An aspartate lies beside a patch of hydrophobic side chains at a largely helical site on the target, an HTH dtxR-type domain-containing protein from Candidatus Hadarchaeia. The binder is a 67-residue minibinder. All structures and effects on binding here are computed estimates, untested by experiment.

Target sequence: MVKVTVTENEARYLKLIYRKQVEDGSLVGTTDLAKWLRVRPATATEVIQNLSRKNMLKYRPYHGVELTGKGIREARKLLRKHRILERLFFDFLKYDVRRSCAEASKIDYHASMDFINDICRAYGHPDQCPCQKTIFSDPLCEKRR

Starting binder: GDERAERIDNFLRRFMRVLGFSEEEIEEKARELRELYEAAGGDADAMAKNLIVMMIEAQEIKEERNQ

This is the structural model for those sequences.
Amino acid sequence: MVKVTVTENEARYLKLIYRKQVEDGSLVGTTDLAKWLRVRPATATEVIQNLSRKNMLKYRPYHGVELTGKGIREARKLLRKHRILERLFFDFLKYDVRRSCAEASKIDYHASMDFINDICRAYGHPDQCPCQKTIFSDPLCEKRR
Amino acid sequence: GDERAERIDNFLRRFMRVLGFSEEEIEEKARELRELYEAAGGDADAMAKNLIVMMIEAQEIKEERNQ
């Protein structure tokens, strides 16, 4: 099987879909995504089709989008990176919650999981970001007693 | 006291220990961070930004050592 990598723009969609569908329990349509991400509907549809080809989600015109198990796992990795960075920015740069989220969004895709795991271990494995959302675990980041 | 500066210093040291740097390497980098802090007139915001830069540099060195 060909190894599949999401682009940075696709990662923005996966994180948003996970937050809305899994954490908030909402149905997610392409029109909603286009509106929230401030793109044309055709652009959102193209990204959703690419993610569907990568087996990250299933798309049906009248049922919206639904993350696959692979999509959920990928979104959780992306959100782990995001939420660890939020914690770092909030705690050390003294950004408020909104700014911590905005700045983390600019760089989270580019941060390696190894780097994120090193930060997590230095913190002692925090459970929540400053916004009180879950920091998902990584099997390679052992918790200490 | 400079409690924020102390927390920044402690975090740098913990992070470098996680990465496997020697105490000599950690002390050298921590000294550099403190020197920058004092040269900036005790600016803890600048110190925090320098913490981020030093963490990136340390991670890059760790990755090179693992190749």

That aspartate is Asp118, and the patch includes Leu88, Phe92, Phe115, Ile119, Ala122 and Tyr123. The binder meets them with helices 1 and 3. Below, residues numbered 88 or higher are the target's, and the rest are the binder's. Each trial is compared with the parent sequence, the best design so far.

## Trial 1: A46E+E63Q

Neither Ala46 nor Glu63, both on binder helix 3, makes steady contact with the target. With A46E+E63Q in place, predicted binding is far better, and this becomes the parent sequence. Glu46 remains out of contact, while Gln63 grazes the target's Asp114. Removing a negative charge near that aspartate may help, but neither mutation is tested alone.

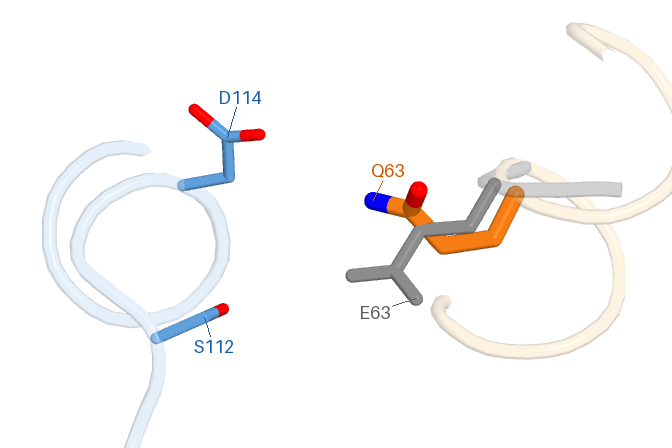
E63Q near target Ser112 and Asp114, with the old side chain gray, the new one orange and target residues blue. The close-ups each come from a single predicted structure, whose polar contacts are dashed; some don't hold up in repeat predictions, and the text doesn't count them.

## Trial 2: F11V

Phe11, on helix 1, rests against the target's Leu88, Phe92, Ala122 and Tyr123. F11V is predicted to make binding far worse and is dropped. The binder has no reliable modeled placement, perhaps because short, branched valine cannot span this hydrophobic surface.

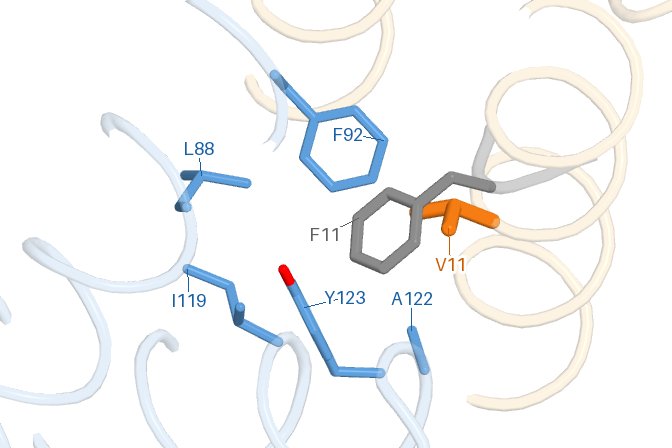
F11V with target Leu88, Phe92, Ala122 and Tyr123.

## Trial 3: A48D+Q59E

On helix 3, Ala48 brushes the target's Phe92 and Leu93, while Gln59 lies against Phe115 and hydrogen-bonds to Asp118. A48D+Q59E leaves the predicted hold much looser, so both are discarded. The binder's position becomes uncertain. Either new carboxylate could be responsible, one being near hydrophobic residues and the other near an aspartate.

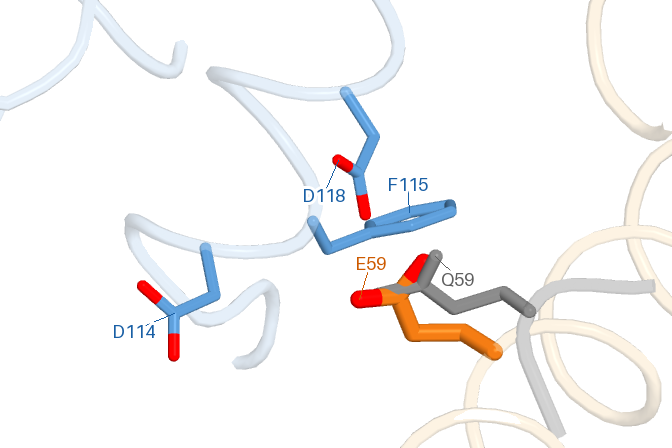
Q59E with target Asp114, Phe115 and Asp118.

## Trial 4: F15H

Phe15, on helix 1, nestles against the target's Phe115, Asp118, Ile119 and Ala122. With F15H, the binder is expected to bind far worse, and the parent sequence stays. No dependable arrangement emerges. Histidine keeps a ring, but a smaller, polar one that probably suits these mostly nonpolar neighbors poorly.

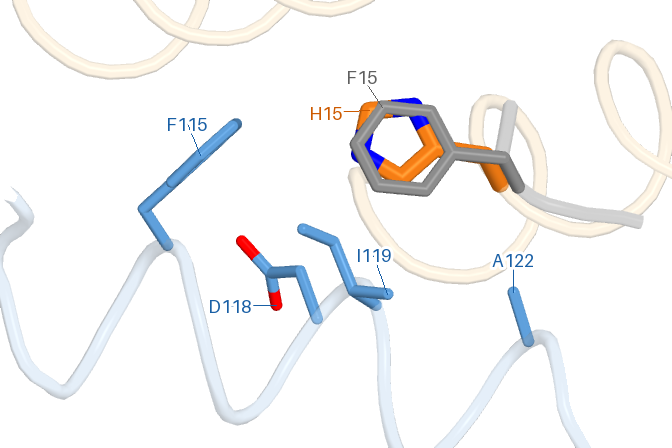
F15H with target Phe115, Asp118, Ile119 and Ala122.

## Trial 5: F11A

This mutation trims Phe11 to a methyl group, removing the ring that touches Leu88, Phe92, Ala122 and Tyr123. F11A makes predicted binding far worse and is rejected. The complex cannot be modeled with confidence; presumably alanine leaves a gap.

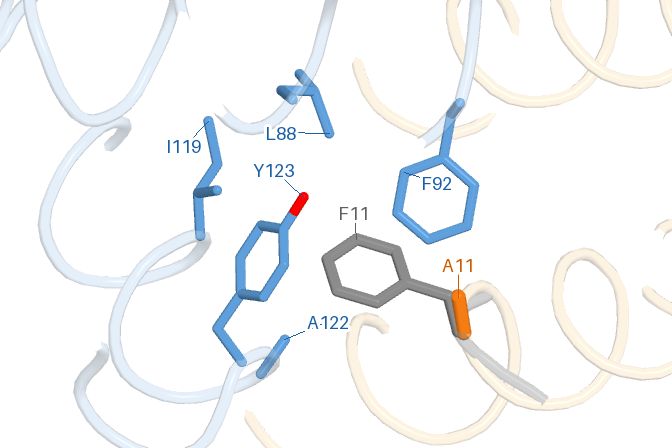
F11A, laid onto the earlier design's pose, with target Leu88, Phe92, Ala122 and Tyr123.

## Trial 6: F11L

Leucine offers the same target residues a sizable aliphatic side chain in place of Phe11. F11L greatly loosens the predicted hold and is not kept. Placement is again unreliable, suggesting that hydrophobicity is insufficient without the ring's size or flat shape.

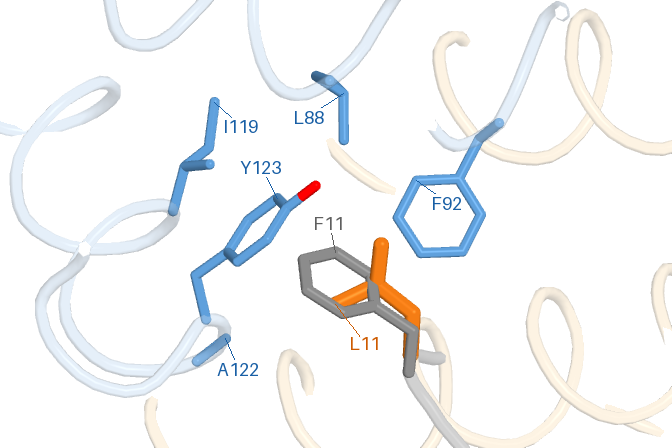
F11L with target Leu88, Phe92, Ala122 and Tyr123.

## Trial 7: R14H+F15Y

On helix 1, Arg14 hydrogen-bonds to the backbone of the target's Ala122, and Phe15 contacts Phe115, Asp118, Ile119 and Ala122. With R14H+F15Y, computed binding is far worse, and neither is retained. His14 only skims Ala122, and Tyr15 loses Phe115 while keeping the other contacts. Shorter reach at 14, an added hydroxyl at 15, or both may be to blame.

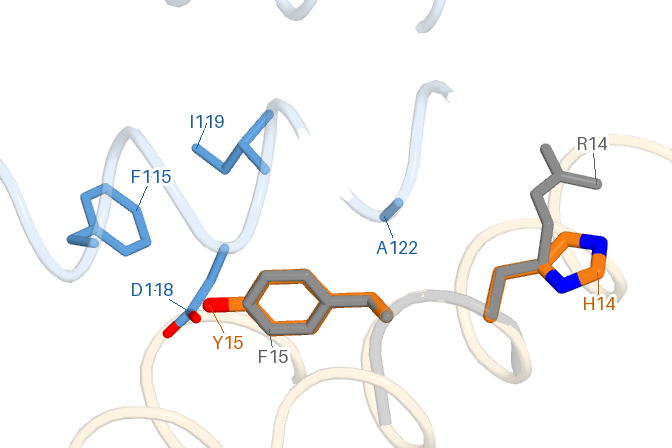
R14H+F15Y with target Phe115, Asp118, Ile119 and Ala122.

## Trial 8: Q59H

Gln59 touches the target's Phe115 and hydrogen-bonds to Asp118. Q59H is predicted to make binding better and joins the parent sequence. His59 gives up that hydrogen bond but lies against both Asp114 and Phe115. A polar ring may suit this boundary between acidic and aromatic side chains.

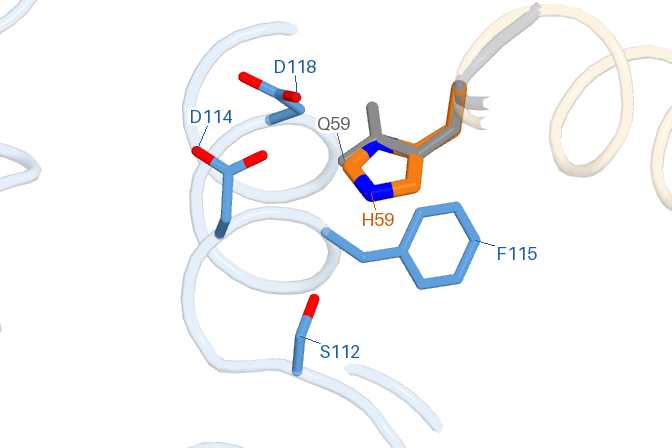
Q59H with target Asp114, Phe115 and Asp118.

## Trial 9: R14L

Here Arg14, with its hydrogen bond to the target's Ala122 backbone, is changed alone. R14L leaves the modeled grip far looser and is set aside. Leu14 makes only glancing contact with Ala122. Its side chain cannot donate a hydrogen bond, so that loss is a likely cause.

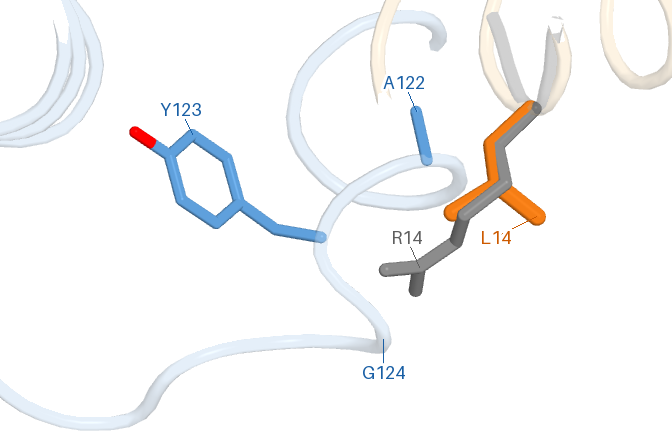
R14L with target Ala122, Tyr123 and Gly124.

## Trial 10: H59M

His59 sits against the target's Asp114 and Phe115. With H59M in place, expected binding is far worse, so histidine stays. The binder's placement is now doubtful. Methionine could suit the phenylalanine but lacks the hydrogen-bond donors that histidine and glutamine can offer nearby aspartates, which may matter.

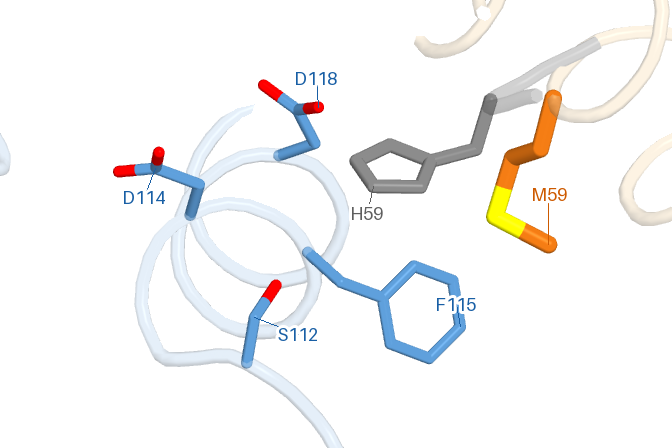
H59M with target Asp114, Phe115 and Asp118.

## Trial 11: F11E

This mutation puts an acid where Phe11 meets Leu88, Phe92, Ala122 and Tyr123. F11E is predicted to make binding far worse and is discarded. No trustworthy complex results. Beyond losing the ring, the binder would probably pay to bury a charge.

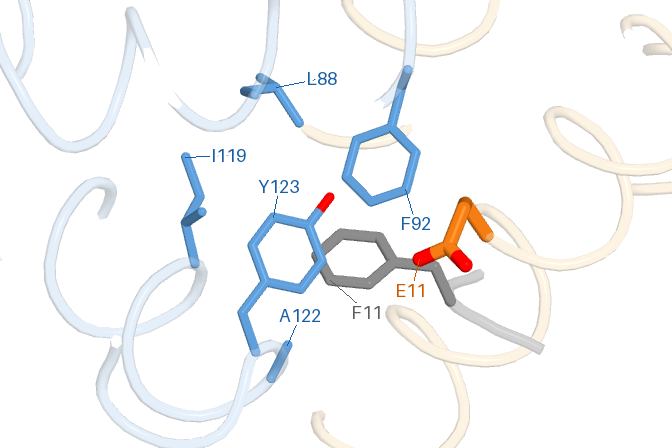
F11E with target Leu88, Phe92, Ala122 and Tyr123.

## Trial 12: V18A

Val18, on helix 1, leans on the target's Asp118, Arg121 and Ala122. V18A leaves the predicted hold much weaker, so valine remains. The model settles on no convincing arrangement. Valine's two methyl groups likely fill space that alanine leaves open.

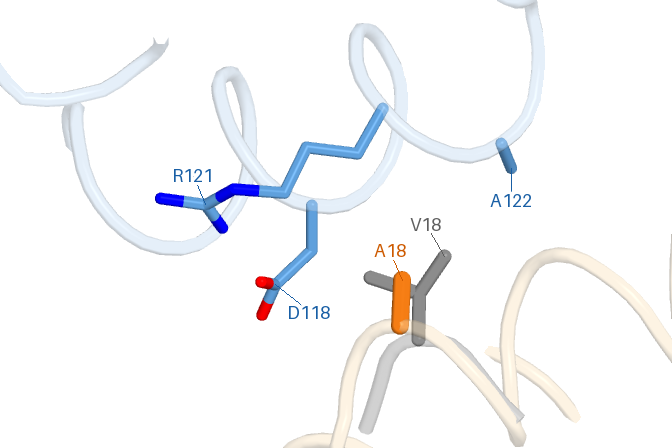
V18A with target Asp118, Arg121 and Ala122.

## Trial 13: L19V

Neighboring Leu19 touches only the target's Asp118. With L19V, the binder is expected to bind better, and the mutation enters the parent sequence. Val19 touches the same aspartate, so the contacts do not explain the gain.

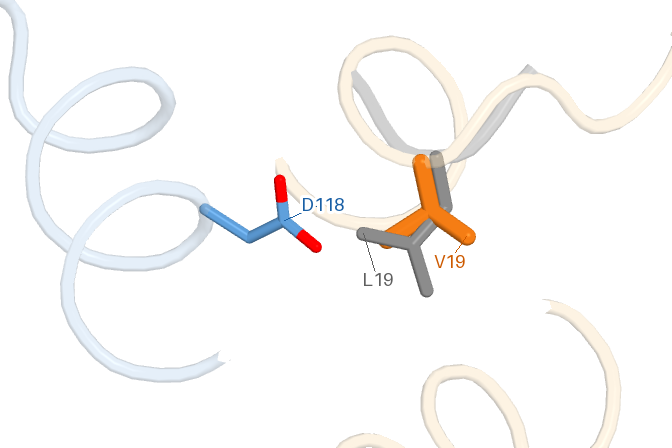
L19V with target Asp118.

## Trial 14: K62R

In the parent sequence, Lys62 on helix 3 forms salt bridges with the target's Asp114 and Asp118, close to the positively charged Arg121. K62R makes predicted binding worse and is dropped. Arg62 keeps both bridges and the nearby like charge, but a hydrogen bond that binder Gln63 now makes to Asp114 disappears. The bulkier guanidinium group may disturb this polar cluster.

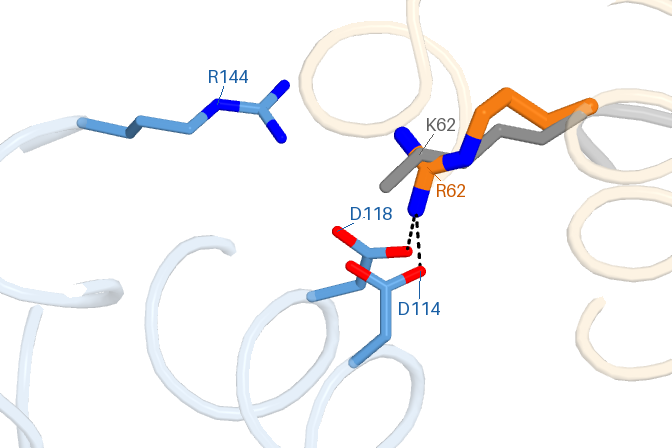
K62R with target Asp114, Asp118 and Arg144.

## Trial 15: M54K+H59Q

Met54, on helix 3, has no steady target contact, while His59 meets Asp114 and Phe115. M54K+H59Q loosens the predicted hold, and neither is kept. Lys54 makes no steady contact either. Gln59 touches Phe115 and hydrogen-bonds to Asp114, Gln63 loses its bond to that aspartate, and Lys62 comes near the target's like-charged Arg144. The result agrees with trial 8's preference for histidine, though M54K may contribute.

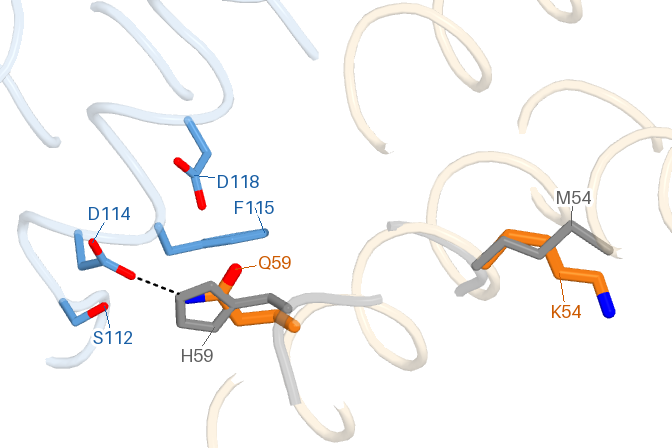
M54K+H59Q with target Asp114, Phe115 and Asp118.

## Trial 16: M55L

Met55, on helix 3, presses against the target's Leu88 and Ile119. With M55L, predicted binding is about the same, and the parent sequence stands. Leu55 keeps Leu88 and trades Ile119 for Phe115, suggesting that either hydrophobic side chain fits. Gln63 loses its hydrogen bond here too, so that loss alone need not be costly.

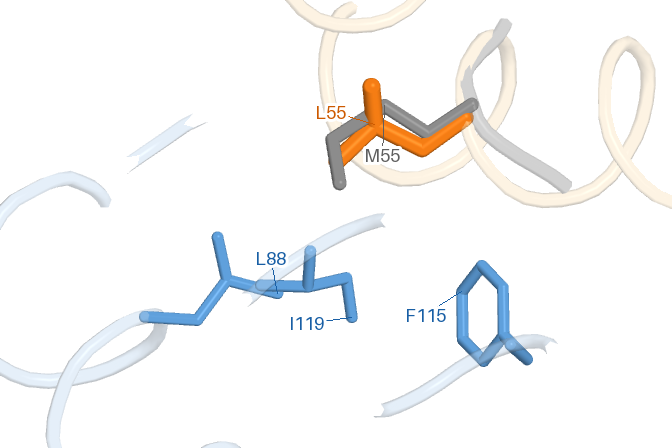
M55L with target Leu88, Phe115 and Ile119.

## Trial 17: K62G

This mutation removes the Lys62 side chain that bridges the target's Asp114 and Asp118. K62G is predicted to make binding worse and is not adopted. Gly62 has no steady target contact, and Val19 loses touch with Asp118, although His59 gains a hydrogen bond to it. The missing salt bridges probably outweigh that gain, and glycine may also destabilize the helix.

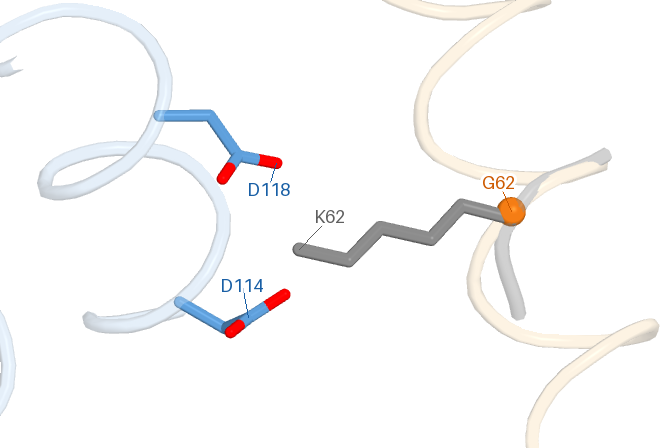
K62G with target Asp114 and Asp118.

## What the target wants

The best design comes from trial 13 and carries L19V+A46E+Q59H+E63Q. It is predicted to bind far better than the starting binder, with a confidently modeled interface.

Final binder: GDERAERIDNFLRRFMRVVGFSEEEIEEKARELRELYEAAGGDADEMAKNLIVMMIEAHEIKQERNQ

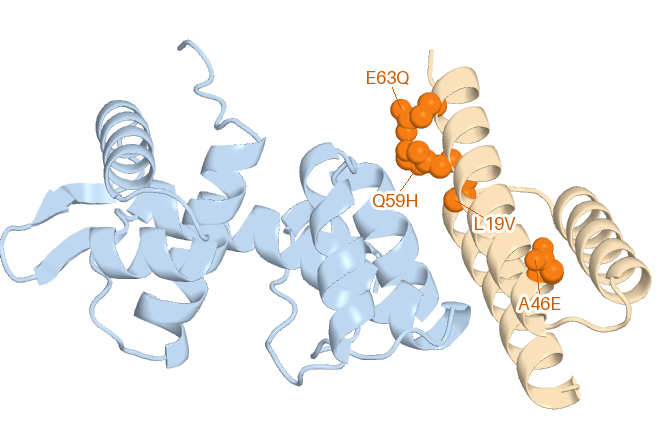
The final complex, with the target pale blue, the binder pale orange and side chains that differ from the start as orange spheres.

On binder helix 1, the predictions favor phenylalanine at 11 and 15 against the target's hydrophobic patch, arginine at 14 to reach the Ala122 backbone, and valine at 18 and 19. Binder Ile8, Leu51 and Ile52 add nonpolar contacts, while Arg4 and Arg7 hydrogen-bond to the backbones of target Phe92 and Asp91, though none of these is varied.

On helix 3, methionine or leucine serves at 55. Facing the target's Asp114 and Asp118, the predictions favor histidine at 59, lysine at 62 and, tested only alongside A46E, glutamine at 63.

They disfavor smaller or polar replacements for either phenylalanine, leucine at 14, alanine at 18, methionine at 59, and arginine or glycine at 62. New acids at 48 and 59 are also best avoided, though they are tested only together.